User: The target is a bacterial acyl carrier protein: MKPALTDLLREQFPSSTIPENTENLAIGSFAEWDSMAHFNFLMLVEENYDVRFSVEQMAELKSLAEIQHALSEMKVL

The starting antibody Fv is: VH: QVQLVQSGAEVKKPGESVKVSCKASGYTADNSMDHWVRQAPGQGLEWMGWIVLFLDLIQYNEKFKGRVTITADKSTSTAYMELSSLRSEDTAVYYCARVSGRENYWGQGTTVTVSS VL: DIQMTQSPSSLSASVGDRVTITCKASQNVNKLLAWYQQKPGKAPKLLISSASRLQSGVPSRFSGSGSGTDFTLTISSLQPEDFATYFCQQYGNDPRTFGQGTKVEIK

Predicted starting complex, target first:
């Protein structure tokens, strides 16, 4: 069973305080989630879901909701 | 099948600079991350920095701040690392590595010898 | 910087032995840890990512475990081609850092 995106977020940011409302979580929702951390997070998602995001997806996917939608369209959820 | 081919060995004097190239042969995804890692003789591995060209993201190890420049040329699938103000302790094998999805490719290494 | 400490620094083993190498991080890296194999004169080869995810083409006798600060690489039945130096590497924080290595030698 593949981990939820919120579980992967906690994996990537073990010391961060992650807002309880996960509905709108995106790059910048907390200070540690900058552009570099976001790219590493997307790679972590790729690894755990065994997918490869396109260049356009890597540039455009900013929120957990957007990432979840993309994974659903790839039929890996 | 991806192969990373690095430029040849270099012998340098202290104070000079070296620029190592790393060219991919075969397909690599445009969304790849390029790392530079070095290994002094008989020692472990030391990460120097990474670049993600398509996002204009570059991160350096602060140990090398001001002396290392990492660049890439998408049209030739070539990454570069330049280390300036060389010292004898910079004598090492320099590796490039390319991460693309779950794939991890390494160049053959470039030996840089810094001696007076 | 996160310090990565491997144990042991070297070991001697025979073909067929079970080999265990440990790696300790100075700070929590969750499961963002890789294991590499390096033979003399060669580039490192990635064996395991995410603490336990075996890379394609890597024999199933290799396994990894751990999370947080304590990690283990296990070779269940050592083969002649497994005599090499093994490195752990954390990639949870920059600068990414490597352990000092564990040399596995023929007894």
């Amino acid at each position: 069973m593949k981990p939820a995106l919120t579980d992967l977020l906690r994996e990537q940011f073990p010391s961060s305080t992650i807002p309880e409302n996960t509905e709108n979580l995106a790059i910048g929702s907390f200070a540690e989630w900058d552009s570099m951390a976001h790219f590493n997070f997307l790679m972590l998602v790729e690894e755990n879901y065994d997918v490869r995001f396109s260049v356009e997806q890597m540039a455009e996917l900013k929120s957990l909701a957007e990432i979840q939608h993309a994974l659903s369209e790839m039929k890996v959820l | 099948q991806v192969q990373l081919v690095q430029s040849g060995a270099e012998v340098k004097k202290p104070g000079e600079s070296v620029k190592v190239s790393c060219k991919a042969s075969g397909y690599t995804a445009d969304n790849s991350m390029d790392h530079w890692v070095r290994q002094a003789p008989g020692q472990g591995l030391e990460w120097m920095g990474w670049i993600v060209l398509f996002l204009d993201l570059i991160q350096y190890n602060e140990k090398f701040k001001g002396r290392v420049t990492i660049t890439a040329d998408k049209s030739t699938s070539t990454a570069y690392m330049e280390l300036s103000s060389l010292r004898s302790e910079d004598t090492a094998v320099y590796y490039c590595a390319r991460v693309s999805g779950r794939e991890n490719y390494w160049g053959q290494g470039t030996t840089v010898t810094v001696s007076s | 910087d996160i310090q990565m400490t491997q144990s042991p620094s070297s070991l001697s083993a025979s073909v067929g032995d079970r080999v265990t190498i440990t790696c300790k991080a100075s700070q929590n890296v969750n499961k963002l840890l890789a294991w590499y194999q390096q033979k003399p004169g060669k580039a490192p080869k990635l064996l395991i990512s995410s603490a336990s995810r075996l890379q394609s083409g890597v024999p199933s006798r290799f396994s990894g475990s751990g999370s947080g600060t304590d990690f283990t690489l296990t070779i269940s039945s050592l083969q002649p081609e497994d005599f090499a130096t093994y490195f752990c590497q954390q990639y949870g924080n920059d600068p990414r850092t490597f352990g000092q290595g564990t040399k596995v030698e023929i007894k």

Expert: All structures and effects on binding described here are computed, not measured.

User: Numbering each chain sequentially, what does N to R at light-chain position 30 do?

Expert: N30 hydrogen-bonds to the backbone of target R10 and E11 and rests against E11 and P14. Predicted affinity is much lower. No reliable binding pose emerges; arginine is probably too long to reproduce those close bonds.

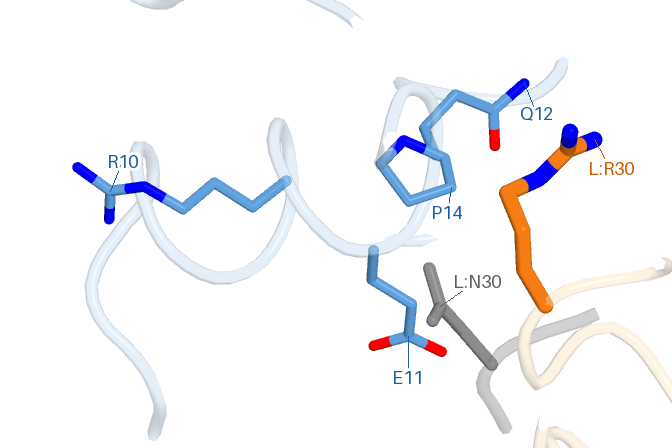
N to R at light-chain position 30 beside target R10, E11, Q12 and P14, with the old side chain gray, the new orange and target residues blue. These views use one predicted model apiece and draw its polar contacts as dashes; only those that persist from model to model count as bonds in the text.

User: And R to I at light-chain position 96?

Expert: R96 hydrogen-bonds to target N40. The modelled interaction gets weaker. The new contacts are uncertain, but isoleucine's side chain cannot make that bond, a plausible cause.

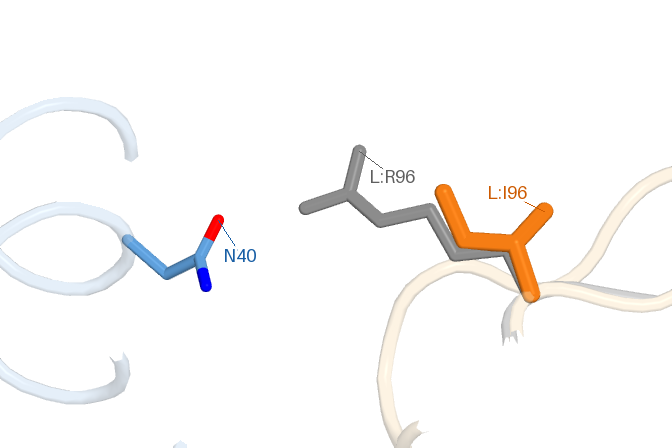
R to I at light-chain position 96, overlaid on the earlier pose near target N40.

User: What about R to N at heavy-chain position 102 with K to N at light-chain position 31?

Expert: R102 lies against target E47 and forms a salt bridge with D50, while K31 touches target E11 and bonds to it through its own backbone. The predicted effect is strongly negative, and the pose is unresolved. Removing positive charges facing acidic residues may be responsible, though the replacements cannot be judged separately.

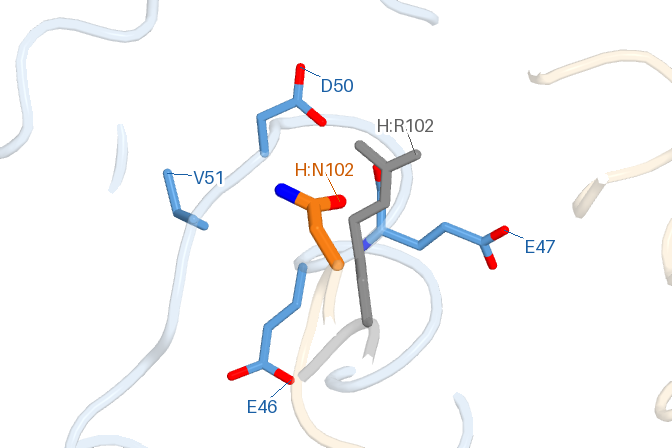
R to N at heavy-chain position 102, with target E46, E47, D50 and V51.

User: D to E at heavy-chain position 30, plus Y to P at light-chain position 91?

Expert: D30 rests on target V55, and Y91 only grazes target E47. Predicted affinity is about unchanged, so the starting sequence remains the best design so far. E30 just brushes V55, P91 has no lasting contact, and heavy-chain L55 gains contact with target M58. Neither original side chain seems essential.

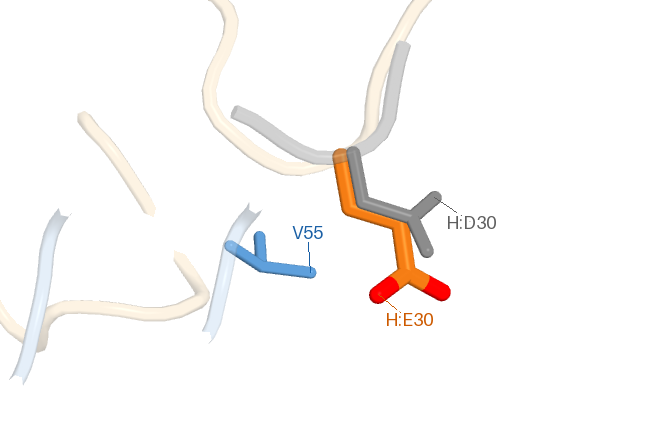
D to E at heavy-chain position 30, near target V55.

User: How does L to K at heavy-chain position 57 fare?

Expert: L57 sits against target S35 and M36. The modelled interaction gets much weaker, without a dependable pose. A charged lysine probably suits the greasy methionine poorly.

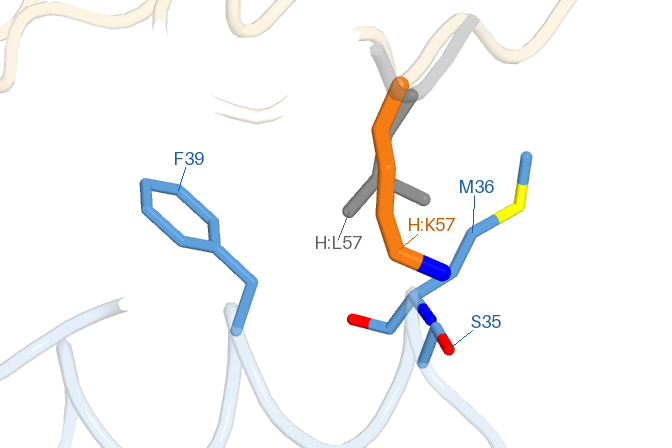
L to K at heavy-chain position 57, overlaid on the earlier pose with target S35, M36 and F39.

User: And S to D at light-chain position 49?

Expert: This framework serine hydrogen-bonds to target E47. The predicted effect is large and negative. The new geometry is uncertain, but aspartate likely repels the glutamate to which serine donates a bond.

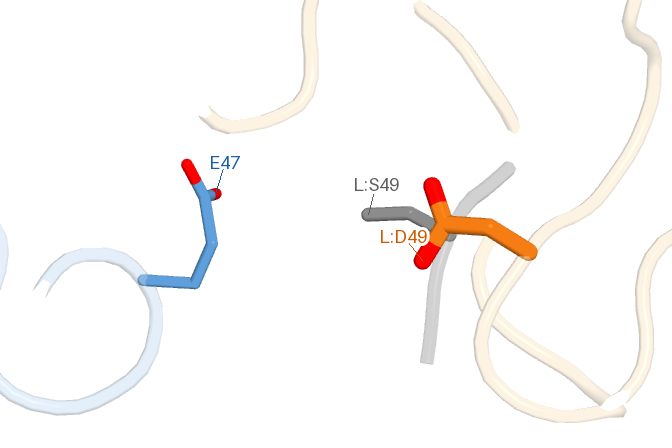
S to D at light-chain position 49, beside target E47.

User: What about S to T at light-chain position 49?

Expert: Again the starting point is serine's bond to target E47. Predicted affinity is higher, making this the best design so far. T49 keeps the bond. Heavy-chain W50 gains target F39, while heavy-chain D30 and V99 lose target V55 and M43, respectively. Threonine may help by holding the hydroxyl more rigidly, without aspartate's charge.

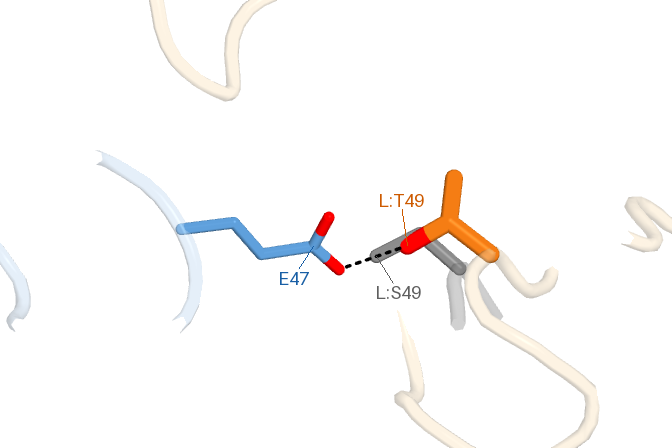
S to T at light-chain position 49, beside target E47.

User: From there, S to F at heavy-chain position 100 with S to N at light-chain position 50?

Expert: S100 hydrogen-bonds to target R52, and S50 to target E47. The modelled interaction gets far weaker, and the antibody has no clear placement. Lost hydroxyl bonds or crowding by phenylalanine could explain it; this design cannot tell which.

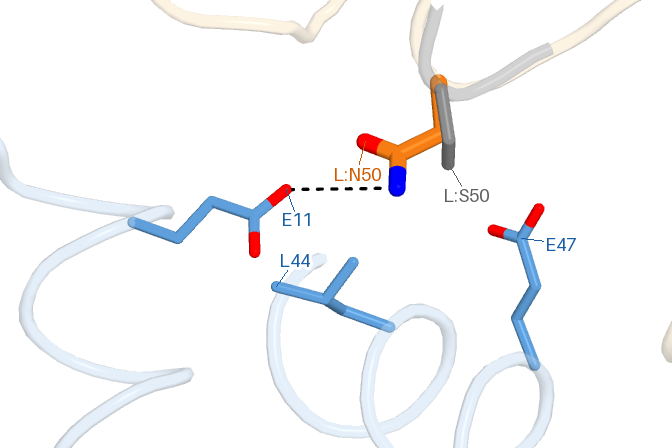
S to N at light-chain position 50, with target E11, L44 and E47.

User: What does D to V at light-chain position 94 do?

Expert: D94, in CDR-L3, has no consistent target contact. Predicted affinity is much lower. No trustworthy pose results, and the contacts do not explain the loss.

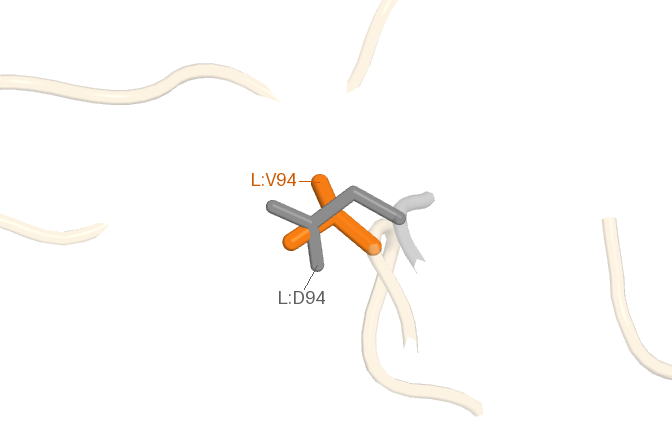
D to V at light-chain position 94, with no target residue close enough to draw.

User: And L to V at heavy-chain position 57?

Expert: The leucine, in CDR-H2, covers target S35 and M36. The predicted effect is strongly negative, with the new contacts undetermined. Valine is hydrophobic but shorter, so together with lysine it suggests that both reach and nonpolar character matter.

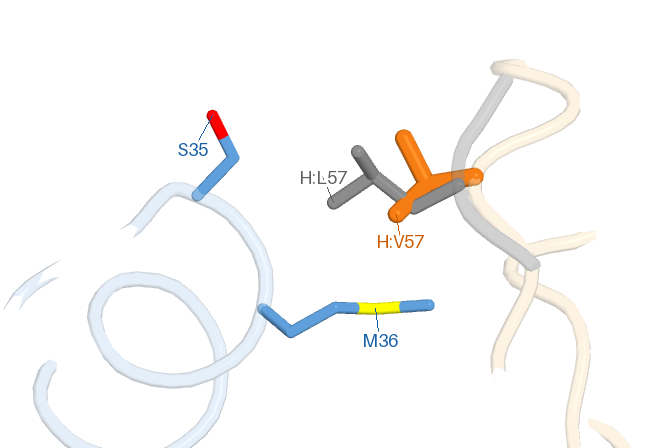
L to V at heavy-chain position 57, overlaid on the earlier pose with target S35 and M36.

User: G to Y at heavy-chain position 101, plus N to K at light-chain position 28?

Expert: G101 only skims target E46 and R52, as N28 does target P14. The modelled interaction gets much stronger, and both replacements carry forward. Y101 lies against target E46, E47, D50, V51 and R52, hydrogen-bonding to D50 and, through its backbone, R52. K28 still only skims P14. Heavy-chain E103 gains a salt bridge to target R52, while heavy-chain N31 loses a bond to R52 and heavy-chain W50 leaves target F39. Tyrosine plausibly fills empty space, although this design does not isolate it.

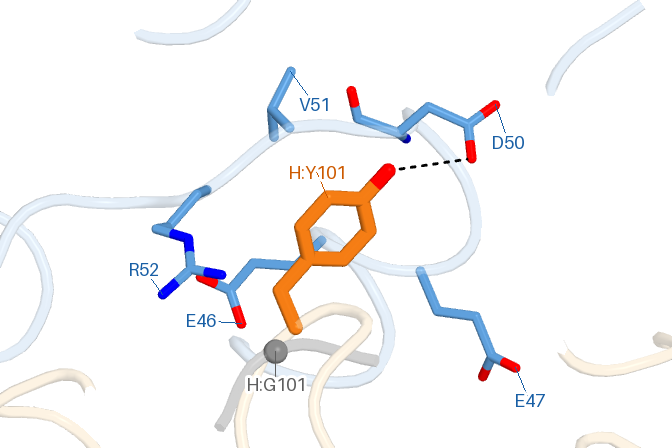
G to Y at heavy-chain position 101, among target E46, E47, D50, V51 and R52.

User: How about N to T at heavy-chain position 31?

Expert: N31 bonds to the backbone of target F53 and touches V55. The predicted effect is positive, so T31 joins the best design so far. It keeps only the V55 contact. Heavy-chain W50 gains target F39 and N40, and heavy-chain Y101 gains target M43, giving up its D50 bond and its packing against D50 and V51. Better nonpolar packing may outweigh the lost bonds.

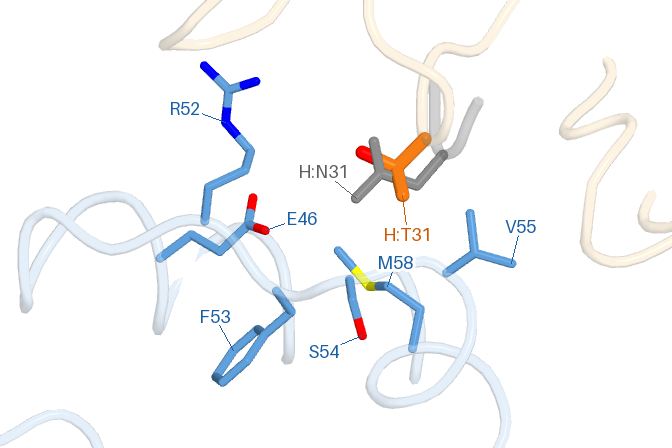
N to T at heavy-chain position 31, near target F53, S54, V55 and M58.

User: And Q to P at heavy-chain position 59?

Expert: Q59 leans on target M36. Predicted affinity is far lower. P59 still touches M36, but heavy-chain V52 no longer does. Proline may distort the strand supporting CDR-H2.

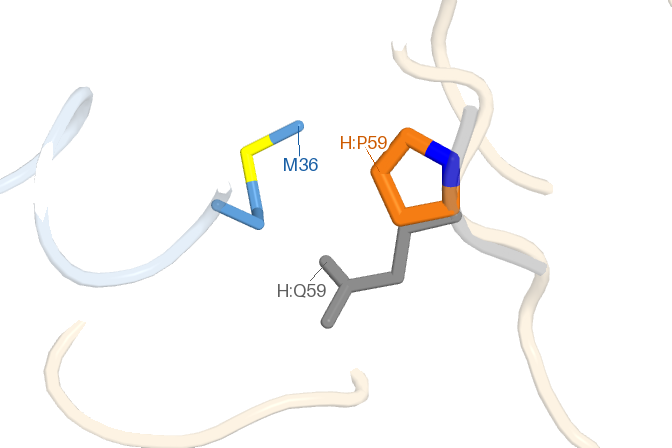
Q to P at heavy-chain position 59, beside target M36.

User: What does S to N at light-chain position 50 do alone?

Expert: S50 hydrogen-bonds to target E47. The predicted effect is roughly neutral, so serine stays. N50 touches E47 without the bond, light-chain R53 gains a salt bridge to E47, and light-chain K31 loses its backbone bond to target E11. These shifts may cancel. That points to heavy-chain F100 as the problem in the earlier pair, though the surrounding sequence now differs.

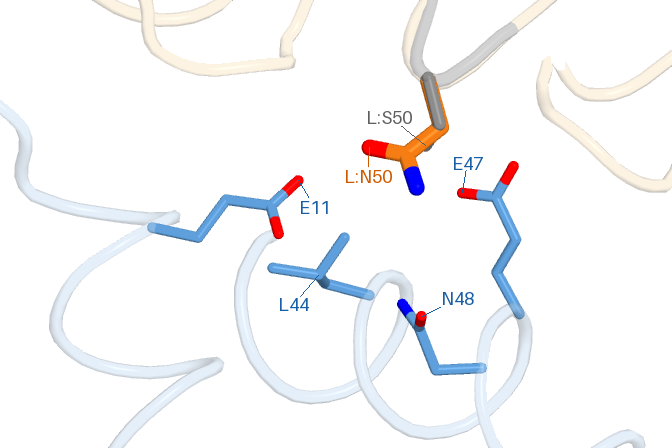
S to N at light-chain position 50, with target E11, L44, E47 and N48.

User: And Y to S at heavy-chain position 101?

Expert: Y101 now contacts target M43, E46 and E47, hydrogen-bonding to E46 and the V51 backbone. The modelled interaction gets weaker. S101 touches only E47, and target M43 gains heavy-chain W50 but loses heavy-chain R102. Serine seems too small to span this patch, supporting a contribution from tyrosine itself.

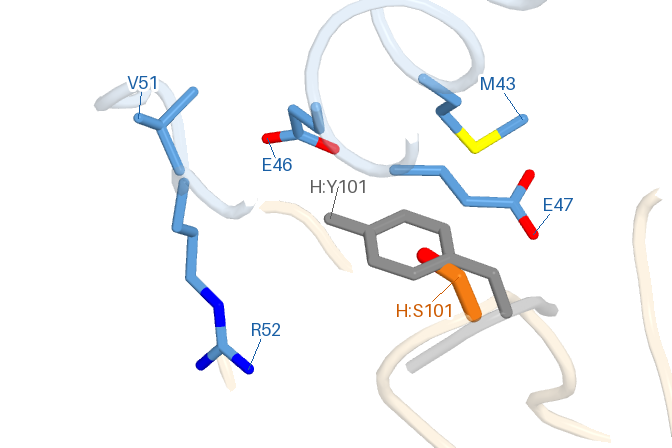
Y to S at heavy-chain position 101, among target M43, E46, E47, V51 and R52.

User: Which design is best overall?

Expert: The one with heavy-chain T31 and Y101 and light-chain K28 and T49: VH: QVQLVQSGAEVKKPGESVKVSCKASGYTADTSMDHWVRQAPGQGLEWMGWIVLFLDLIQYNEKFKGRVTITADKSTSTAYMELSSLRSEDTAVYYCARVSYRENYWGQGTTVTVSS VL: DIQMTQSPSSLSASVGDRVTITCKASQKVNKLLAWYQQKPGKAPKLLITSASRLQSGVPSRFSGSGSGTDFTLTISSLQPEDFATYFCQQYGNDPRTFGQGTKVEIK

Its predicted affinity is much higher than the starting design's, and its interface is modelled with confidence.

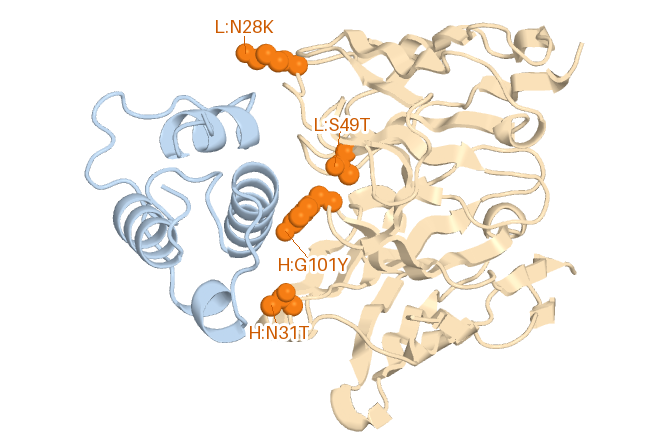
The final complex, with the target pale blue, the binder pale orange and the replaced side chains as orange spheres.

User: What does this target want from a binder?

Expert: The predictions favor nonpolar cover over target M36, F39, M43 and V55, supplied by heavy-chain M33, W50, V52, F54, L55 and L57. Only L57 is varied among these, and leucine outperforms both lysine and valine. Elsewhere in the heavy chain, they favor threonine at 31 beside target V55 and tyrosine at 101 across target M43, E46 and E47.

On the light chain, they favor polar partners: N30 for the target backbone at R10 and E11, R96 for target N40, and T49 for target E47.

They disfavor an acid facing target E47, removing the positive charges of heavy-chain R102 and light-chain K31 together, proline at heavy-chain 59, valine at light-chain 94 and, less certainly, a bulky ring at heavy-chain 100.